# Minibinder changes against an oomycete YbaK/aminoacyl-tRNA synthetase-associated domain-containing protein

Target sequence: MTTTEEVTTRLSAAQKRLTALERTLDDLEGVKRVKQHLQREKLSSAALKTAPSDYNAWTLAQRAKLLGCAIPHLCKSIVVENVACTNSGVEDPLNSRYYCVVLQYNSKLDAEQLRRFVRDNIPEVDRPSRKKFNFQHAPGEVSEELTGFGHNGVSTFGMKTRIPVVVAGDVAALKPSFLWLGGGAESVKLRISVQDLVKALGARVADGITTLRTDLDNE

Starting binder sequence: SDLDDEDLFQEFMKHFVANRKSFLNSADDDDDDDDDDDDDDDDRLIRRAKSMIRAMRRQLQQSASSSGGGAASLSDLLDSKRFQRILQ

Modelled complex:
């Protein structure tokens, strides 16, 4: 018959199933938003690919082999917050509280160089002091609320909030000039030319804001 | 209970499961002009499914954490037609 232990086990299984259903629905919604944005922009270089569910646990070499590219073409989009921003929102792309930064997986963001880039691009008459710029990774909950994408699924296309986009100079220098990034779901990747991404999103290219990661331990 | 609403959501979840491969795998198709114009109905169904899943999670949490609730009350909820249809 029903025991407390049986009911507790059933409760845990039910909660896990509800979480899996929510994730699947979020993934479908996210990919749909990415596709709709790509269609509106008529981006002929864009392609989406579904990867195995454990793709994000693979080494960069394994990921690159699946996608048919060299490792430097593997990119991600991260949401950063200027926690000292004089503005509360994203309406001023030159001095936004949030930015979506496109960078290579083999690199890490240099927050000081991002501060210099953002601050130097504000006209001097309007330029806040350096202490009004303090970039940190946005908390996952904030990133998800702003972009409408879950972890490992962030794309620069289809975001619920149109956050200003910054592309790292090393991404803009790729040869051939394309990248792979998130496609709106954990297992979906988007391939697009750098030129199409920059033009469609009005992205700014920021040289020198990334450094090669040494903590990947021969990925 | 809202049996008509649950019947609609059950049919959506069956459709959703059957088409999950199609939705995700169509990302592999090289199609420059997608003329699929039925997206608004899918959006509404997805939002309704998410709302129902949140409501079900809230019911489970309330039933599990109630000071007067017991294993029997939670078992009744888990055995309900709504939960059985969705969690299969």
């Amino acid at each position: 018959m029903t025991t407390t232990e049986e009911v507790t086990t059933r409760l845990s299984a039910a909660q896990k199933r509800l979480t899996a259903l929510e994730r699947t629905l979020d993934d479908l919604e996210g990919v749909k938003r990415v596709k709709q944005h790509l269609q509106r922009e008529k981006l002929s270089s864009a392609a989406l690919k579904t990867a195995p569910s454990d793709y994000n646990a693979w080494t960069l070499a394994q990921r690159a082999k699946l996608l048919g590219c060299a490792i430097p073409h593997l990119c991600k989009s991260i949401v950063v917050e200027n926690v000292a921003c004089t503005n509360s929102g994203v309406e001023d792309p030159l001095n936004s509280r949030y930015y979506c930064v496109v960078l290579q997986y083999n690199s890490k963001l240099d927050a000081e160089q991002l501060r210099r880039f953002v601050r130097d691009n504000i006209p001097e008459v309007d330029r806040p002091s350096r202490k009004k710029f303090n970039f940190q990774h946005a908390p996952g909950e904030v990133s998800e609320e702003l972009t409408g994408f879950g972890h490992n699924g962030v794309s620069t296309f289809g975001m619920k909030t149109r956050i200003p986009v910054v592309v790292a100079g090393d991404v803009a220098a790729l040869k051939p000039s394309f990248l792979w990034l998130g496609g709106g779901a954990e297992s979906v990747k988007l391939r697009i030319s750098v030129q199409d991404l920059v033009k469609a999103l009005g992205a700014r290219v920021a040289d020198g804001i990334t450094t090669l990661r040494t903590d990947l331990d021969n990925e | 209970s809202d049996l008509d609403d649950e019947d609609l959501f059950q049919e959506f979840m069956k459709h959703f499961v059957a088409n999950r491969k199609s939705f995700l795998n169509s990302a592999d198709d090289d199609d420059d002009d997608d003329d699929d114009d039925d997206d608004d109905d899918d959006d509404r169904l997805i939002r309704r499914a998410k709302s129902m899943i949140r409501a079900m999670r809230r019911q489970l949490q309330q039933s599990a954490s109630s000071s007067g609730g017991g294993a029997a009350s939670l078992s009744d909820l888990l055995d309900s037609k709504r939960f059985q249809r969705i969690l299969q």

All structures and effects described here, whether gains, losses or no change, are computed rather than measured.

## Leu78→Lys + Gln88→Met

This candidate is expected to be a much weaker binder than the starting design, the initial baseline. Leu78, in binder helix 3, lies against target Arg10, while the terminal Gln88 only grazes target Arg17. The candidate cannot be placed reliably on the target. Lysine beside Arg10 may introduce charge repulsion, although neither change is tested alone.

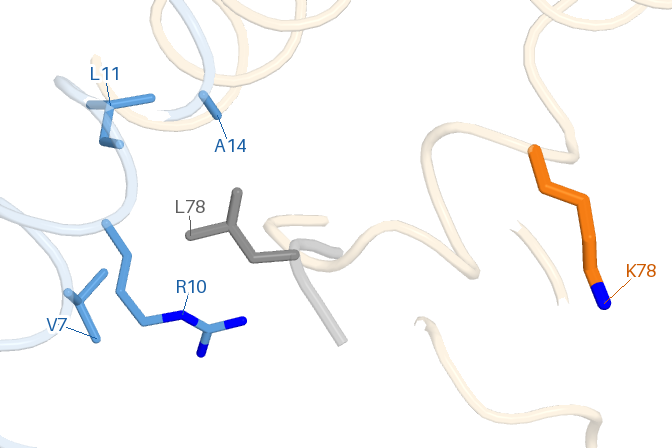
Leu78→Lys overlaid on the baseline pose near target Arg10 and Leu11, with the old side chain gray, the new one orange and target residues blue. Here and below, any dashes link polar atoms that lie close in one sampled model; some don't hold up in repeat predictions, and the text doesn't count them.

## Phe12→Tyr + Leu60→Phe

The pair gives a predicted loss. In binder helix 2, Phe60 extends the original contact with target Leu11 to Ala14 and Leu18. In helix 1, however, Tyr12 loses phenylalanine's contact with target Leu25, perhaps because a hydroxyl suits this nonpolar surface poorly.

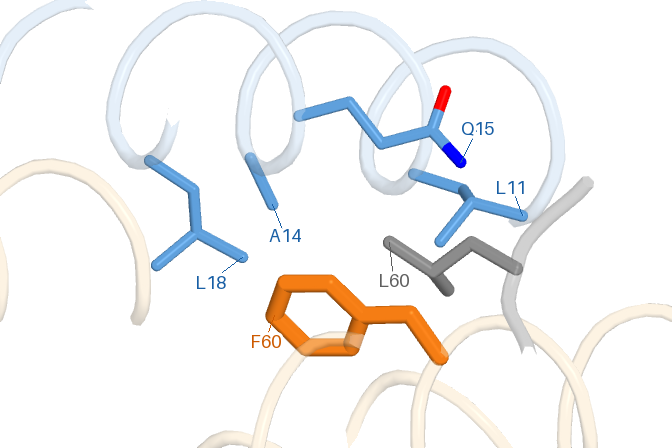
Leu60→Phe beside target Leu11, Ala14, Gln15 and Leu18.

## Leu24→Phe + Ile53→Leu

This candidate is predicted to bind more tightly and becomes the baseline. Leu24, in binder helix 1, touches target Leu28 and makes a backbone hydrogen bond to Thr50; Phe24 instead reaches Asp27, Val31 and Val188. Binder Phe12, Met13 and Phe23 also gain contacts. In helix 2, Leu53 keeps isoleucine's partners, target Leu18, Leu21 and Glu22. Better hydrophobic packing around the ring is a plausible explanation, but the changes are not separated.

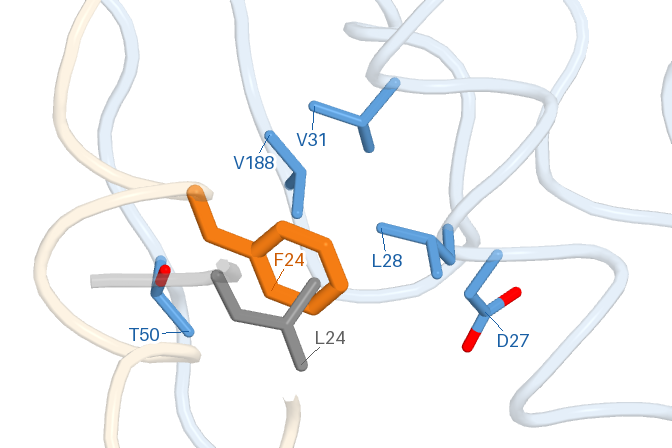
Leu24→Phe among target Asp27, Leu28, Val31, Thr50 and Val188.

## Leu60→Ile + Ala71→Val + Ile86→Leu

Together these changes are predicted to be harmful. Binder Ile60 stays against target Leu11, and Val71 in helix 3 firms up a marginal contact with Thr4 and Val7. In helix 4, Leu86 exchanges a faint contact with target Leu21 for Ala14, Arg17 and Leu18. Meanwhile binder Phe9, Phe12 and Met13 lose contacts, suggesting that the added packing comes at helix 1's expense.

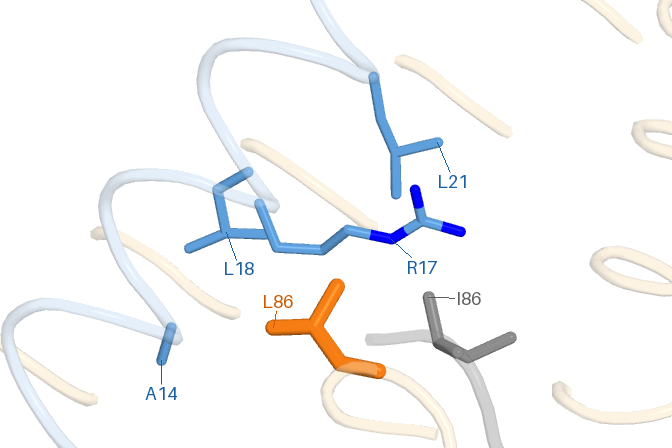
Ile86→Leu near target Ala14, Arg17, Leu18 and Leu21.

## Ala27→Asp + Leu74→Val + Ile86→Leu

A weaker binder is expected. Binder loop residue Ala27 touches target Ala46, whereas Asp27 finds no lasting partner, and nearby Phe23 and Ser26 lose contacts. Binder Val74 retains target Val7 and Leu11, and Leu86 settles against Leu21. The carboxylate may unsettle a loop that rests on nonpolar residues.

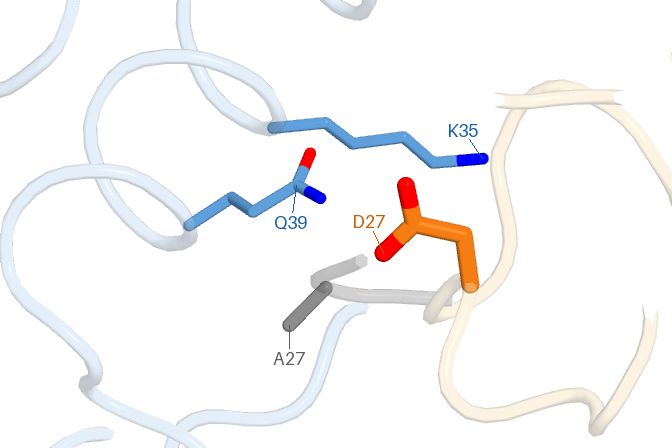
Ala27→Asp near target Lys35 and Gln39, with the old binder overlaid on the new pose.

## Ser22→Lys + Ile86→Leu

The candidate is predicted to bind more weakly. Binder Lys22, in helix 1, gains a backbone hydrogen bond to target Lys35 that serine lacks, and Leu86 engages Arg17, Leu18 and Leu21. However, binder Phe23 loses its own bond to Lys35 and its contact with Val31, and Phe24 leaves target Asp27. Leu86 again accompanies a predicted loss, though never as the sole change.

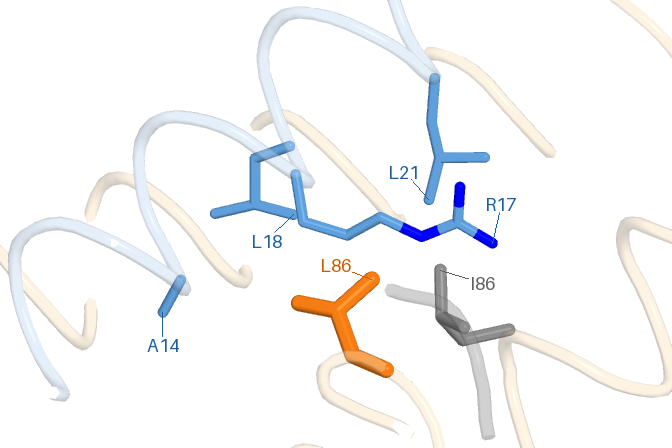
Ile86→Leu near target Arg17, Leu18 and Leu21, with the old binder overlaid on the new pose.

## Ala27→Val + Asp39→Asn

These changes are predicted to be harmless, but offer no advantage, so the baseline stays. Binder Val27 trades target Ala46 for Leu38, Ala47 and Leu48, with a backbone hydrogen bond to Gln39. In helix 2, Asn39 remains against target Lys32 but lacks the charge for aspartate's salt bridge. The effects may cancel, or both may be small.

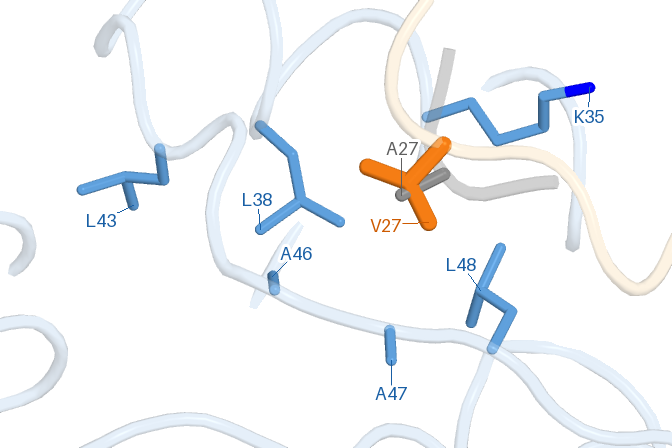
Ala27→Val beside target Leu38, Ala46, Ala47 and Leu48.

## Asp29→Glu + Asp39→Met

Predicted binding is essentially unchanged, and neither change is kept. Binder loop residue Asp29 rests against target Lys35, which the longer glutamate only brushes. Met39 gives up all stable contact with target Lys32, so the salt bridge from this position appears dispensable.

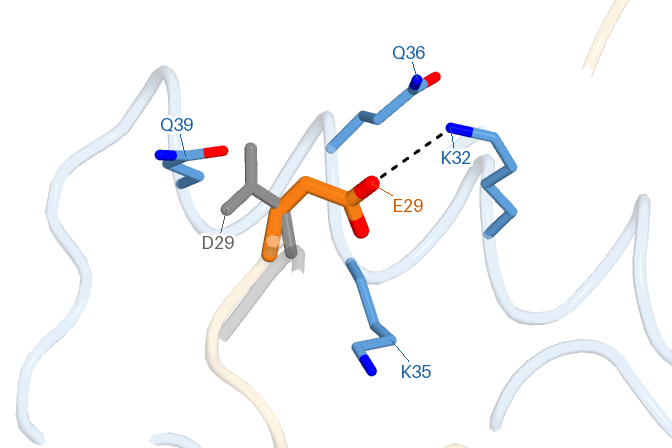
Asp29→Glu near target Lys32, Lys35, Gln36 and Gln39.

## Asp29→Asn + Asp43→Glu + Ala71→Tyr

The result is a large predicted loss. Binder Asn29 leaves target Lys35, and Glu43 in helix 2 loses the salt bridge to Lys32, although Asp42 forms one. Tyr71, like alanine, merely skims the start of the target's first helix. The binder shifts and Phe12, Met13 and Phe16 lose contacts; the local differences do not reveal which change moves it.

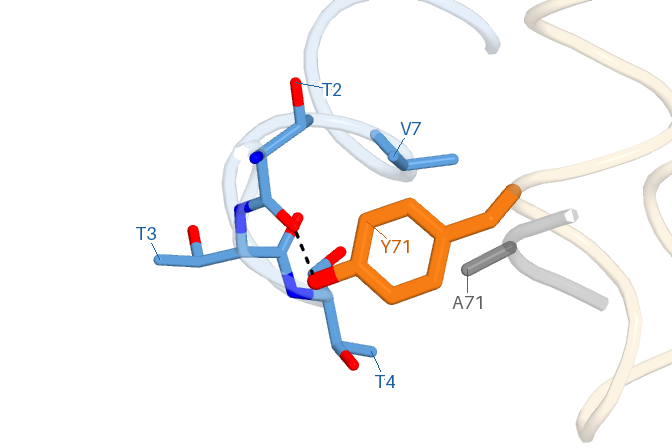
Ala71→Tyr near target Thr3, Thr4 and Val7, with the old binder overlaid on the new pose.

## Lys50→Arg + Leu53→Lys + Asp79→Asn

This combination is predicted to be very harmful, and no dependable binding arrangement emerges. In the baseline, binder Lys50 lies over target Leu25 and pairs with Asp26 and Glu29, while Asp79 pairs with Arg10. Arginine preserves the positive charge, but asparagine removes the negative one. Lys53 may be especially costly because it brings a charge to the site facing target Leu18 and Leu21.

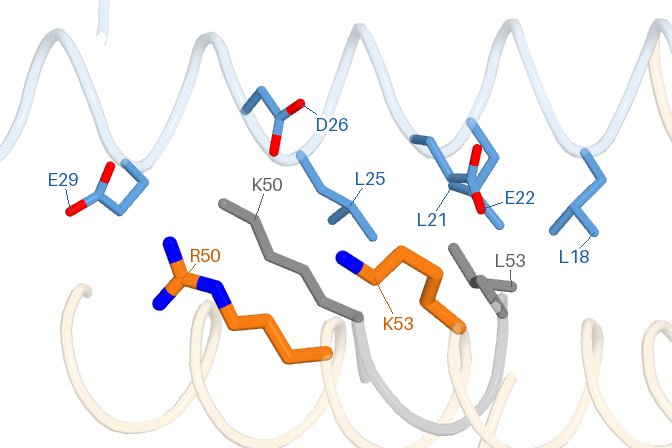
Leu53→Lys and Lys50→Arg along target Leu18, Leu21, Glu22, Leu25, Asp26 and Glu29.

## Ala27→Leu + Asp39→Ser + Leu74→Gln

The predicted effect is neutral, and the baseline is retained. Binder Leu27 spreads from target Ala46 to Lys35, Leu38, Ala47 and Leu48, but Phe23 loses contacts. Ser39 keeps only the backbone hydrogen bond to target Lys32, and Gln74 still lies against Val7 and Leu11. As with valine, a larger nonpolar residue at binder position 27 broadens contact without a net predicted gain.

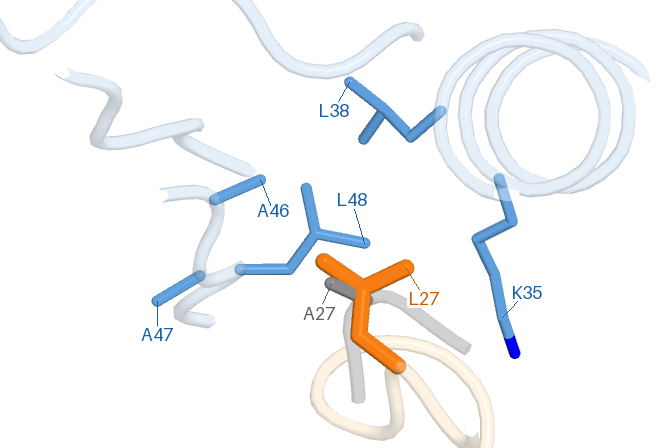
Ala27→Leu against target Lys35, Leu38, Ala46, Ala47 and Leu48.

## Phe23→Leu + Asp43→Glu + Arg57→Tyr

A far weaker binder is expected, and its placement is uncertain. Baseline Phe23 covers target Leu28, Val31, Lys32 and Lys35, and Asp43 pairs with Lys32. Arg57, in helix 2, lies along target Leu18, hydrogen-bonds to Thr19 and forms a salt bridge with Glu22. Tyrosine cannot supply that charge, though the smaller Leu23 or longer Glu43 could also contribute.

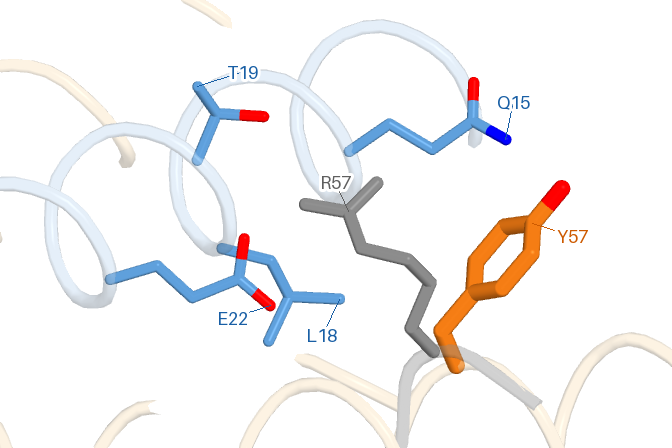
Arg57→Tyr overlaid on the baseline pose near target Leu18, Thr19 and Glu22.

## Ser26→Lys + Ala49→Phe + Leu87→Gln

This candidate is predicted to bind much more weakly and has no well-defined position on the target. In the baseline, loop residue Ser26 makes a backbone hydrogen bond to target Lys35, Ala49 in helix 2 sits against Leu25, and Leu87 in helix 4 covers Ala14, Arg17 and Leu18. Charge repulsion, crowding and lost hydrophobic packing, respectively, are all possible causes.

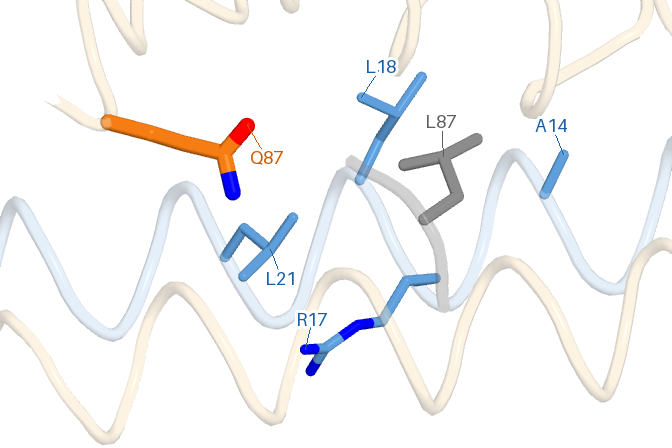
Leu87→Gln overlaid on the baseline pose near target Ala14, Arg17, Leu18 and Leu21.

## Ser26→Gln + Arg57→Ala

A large predicted loss follows, again without a credible bound structure. Alanine is too short to reproduce binder Arg57's interactions with target Leu18, Thr19 and Glu22, while glutamine enlarges the loop residue beside Lys35. Both positions also changed in earlier candidates with large predicted losses, so either may be sensitive.

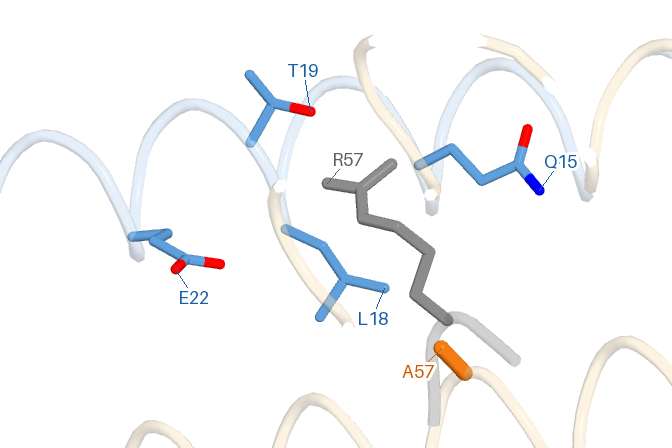
Arg57→Ala facing target Gln15, Leu18, Thr19 and Glu22.

## Asn25→Asp + Lys50→Tyr + Leu60→Ile

This candidate is expected to be a stronger binder and becomes the baseline. Binder Tyr50 gives up lysine's salt bridges but lies across target Leu25 and Glu29, hydrogen-bonding to Asp26 and the local backbone. In the binder loop, Asp25 keeps asparagine's hydrogen bonds to target Thr50 and adds contact with the oppositely charged Lys49. Binder Arg20 gains a salt bridge to target Asp27, although Phe23 loses packing. Ile60 still touches only target Leu11, making the other changes likelier contributors, though none is isolated.

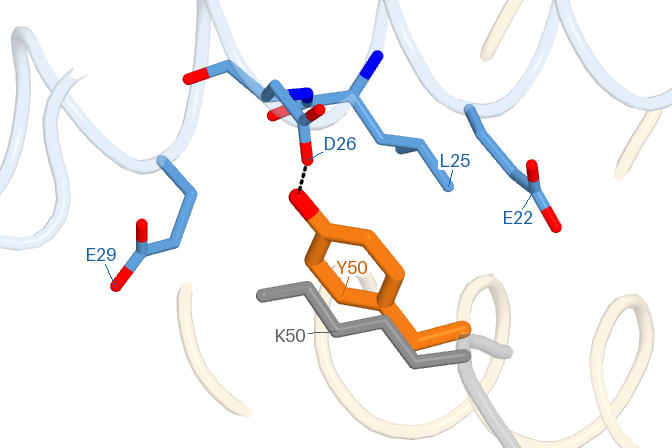
Lys50→Tyr beside target Glu22, Leu25, Asp26 and Glu29.

## Ala49→Gly + Ala71→Val

These changes are predicted to be strongly harmful. Without alanine's methyl group, binder Gly49 almost loses target Leu25, and glycine may also destabilize helix 2. Val71 moves from the edge of target Thr4 and Val7 to Leu11 as the binder shifts. Binder Phe9, Phe12 and Met13 lose the same contacts as in the earlier Val71 candidate, hinting that bulk here disturbs the fit.

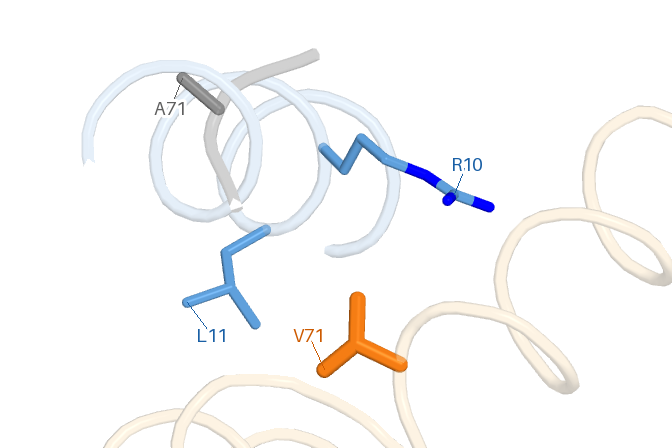
Ala71→Val near target Arg10 and Leu11, with the old binder overlaid on the new pose.

## Arg20→His + Asp25→Glu + Leu87→Phe

Much weaker binding is predicted. Binder His20, in helix 1, loses arginine's salt bridge to target Asp27, and Glu25 loses Lys49 and Thr50 despite keeping its charge, suggesting that length matters. Phe87 retains target Arg17 and Leu18 but not Ala14 or the backbone hydrogen bond to Arg17. The binder also shifts, shedding further helix 1 contacts.

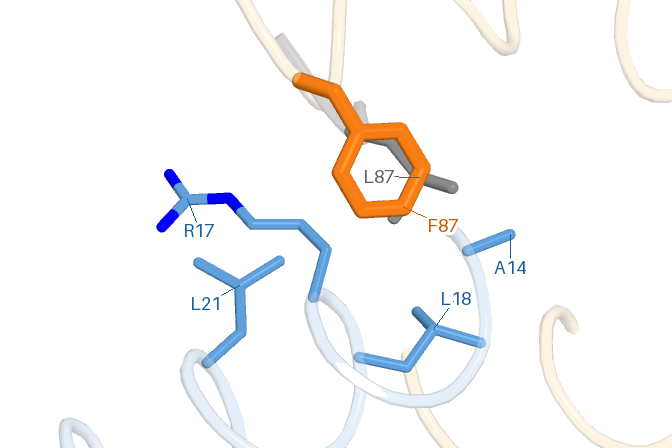
Leu87→Phe near target Ala14, Arg17, Leu18 and Leu21.

## Best design and target preferences

The best design carries Leu24→Phe + Asn25→Asp + Lys50→Tyr + Ile53→Leu + Leu60→Ile. Its interface is modelled with confidence, and it is predicted to bind far more tightly than the starting design.

Final binder sequence: SDLDDEDLFQEFMKHFVANRKSFFDSADDDDDDDDDDDDDDDDRLIRRAYSMLRAMRRQIQQSASSSGGGAASLSDLLDSKRFQRILQ

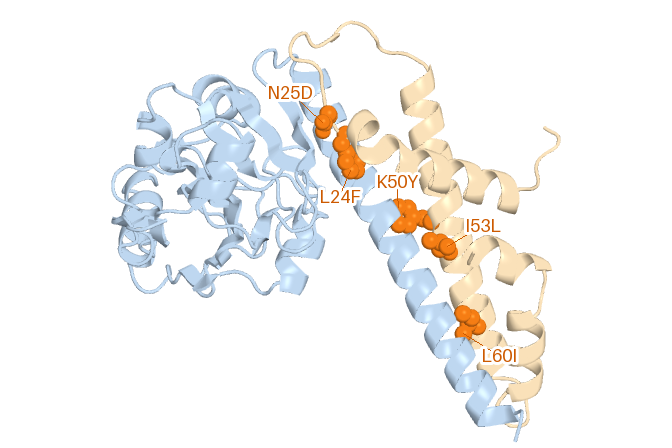
The final complex, with the target pale blue, the binder pale orange and side chains that differ from the start shown as orange spheres.

The predictions favor nonpolar coverage of the target's helical stripe of Leu11, Ala14, Leu18, Leu21, Leu25, Leu28 and Val31. Binder Phe9, Phe12, Met13, Phe16 and Phe24 supply this from one side, with Ile46, Ala49, Leu53, Met56, Ile60 and Leu87 completing it. Aromatic residues at binder positions 24 and 50 accompany the predicted gains, with tyrosine offering both packing and hydrogen bonding.

Along the edges, the favored design matches charge and reach: binder Arg57 to target Glu22, Arg20 to Asp27, Asp79 to Arg10, and the short Asp25 to Lys49 and Thr50. Binder position 39 is tolerant, and position 27 accepts larger nonpolar residues without predicted benefit.

Because changes always occur in groups, the cautions are inferences. The predictions disfavor charged or polar replacements for binder Leu53, Leu78 and Leu87, replacing Arg57 or Ala49, lengthening Asp25, Ser26 or Asp43, and adding bulk at Ala71. Extra contacts elsewhere tend not to help when helix 1 loses its hold on the target.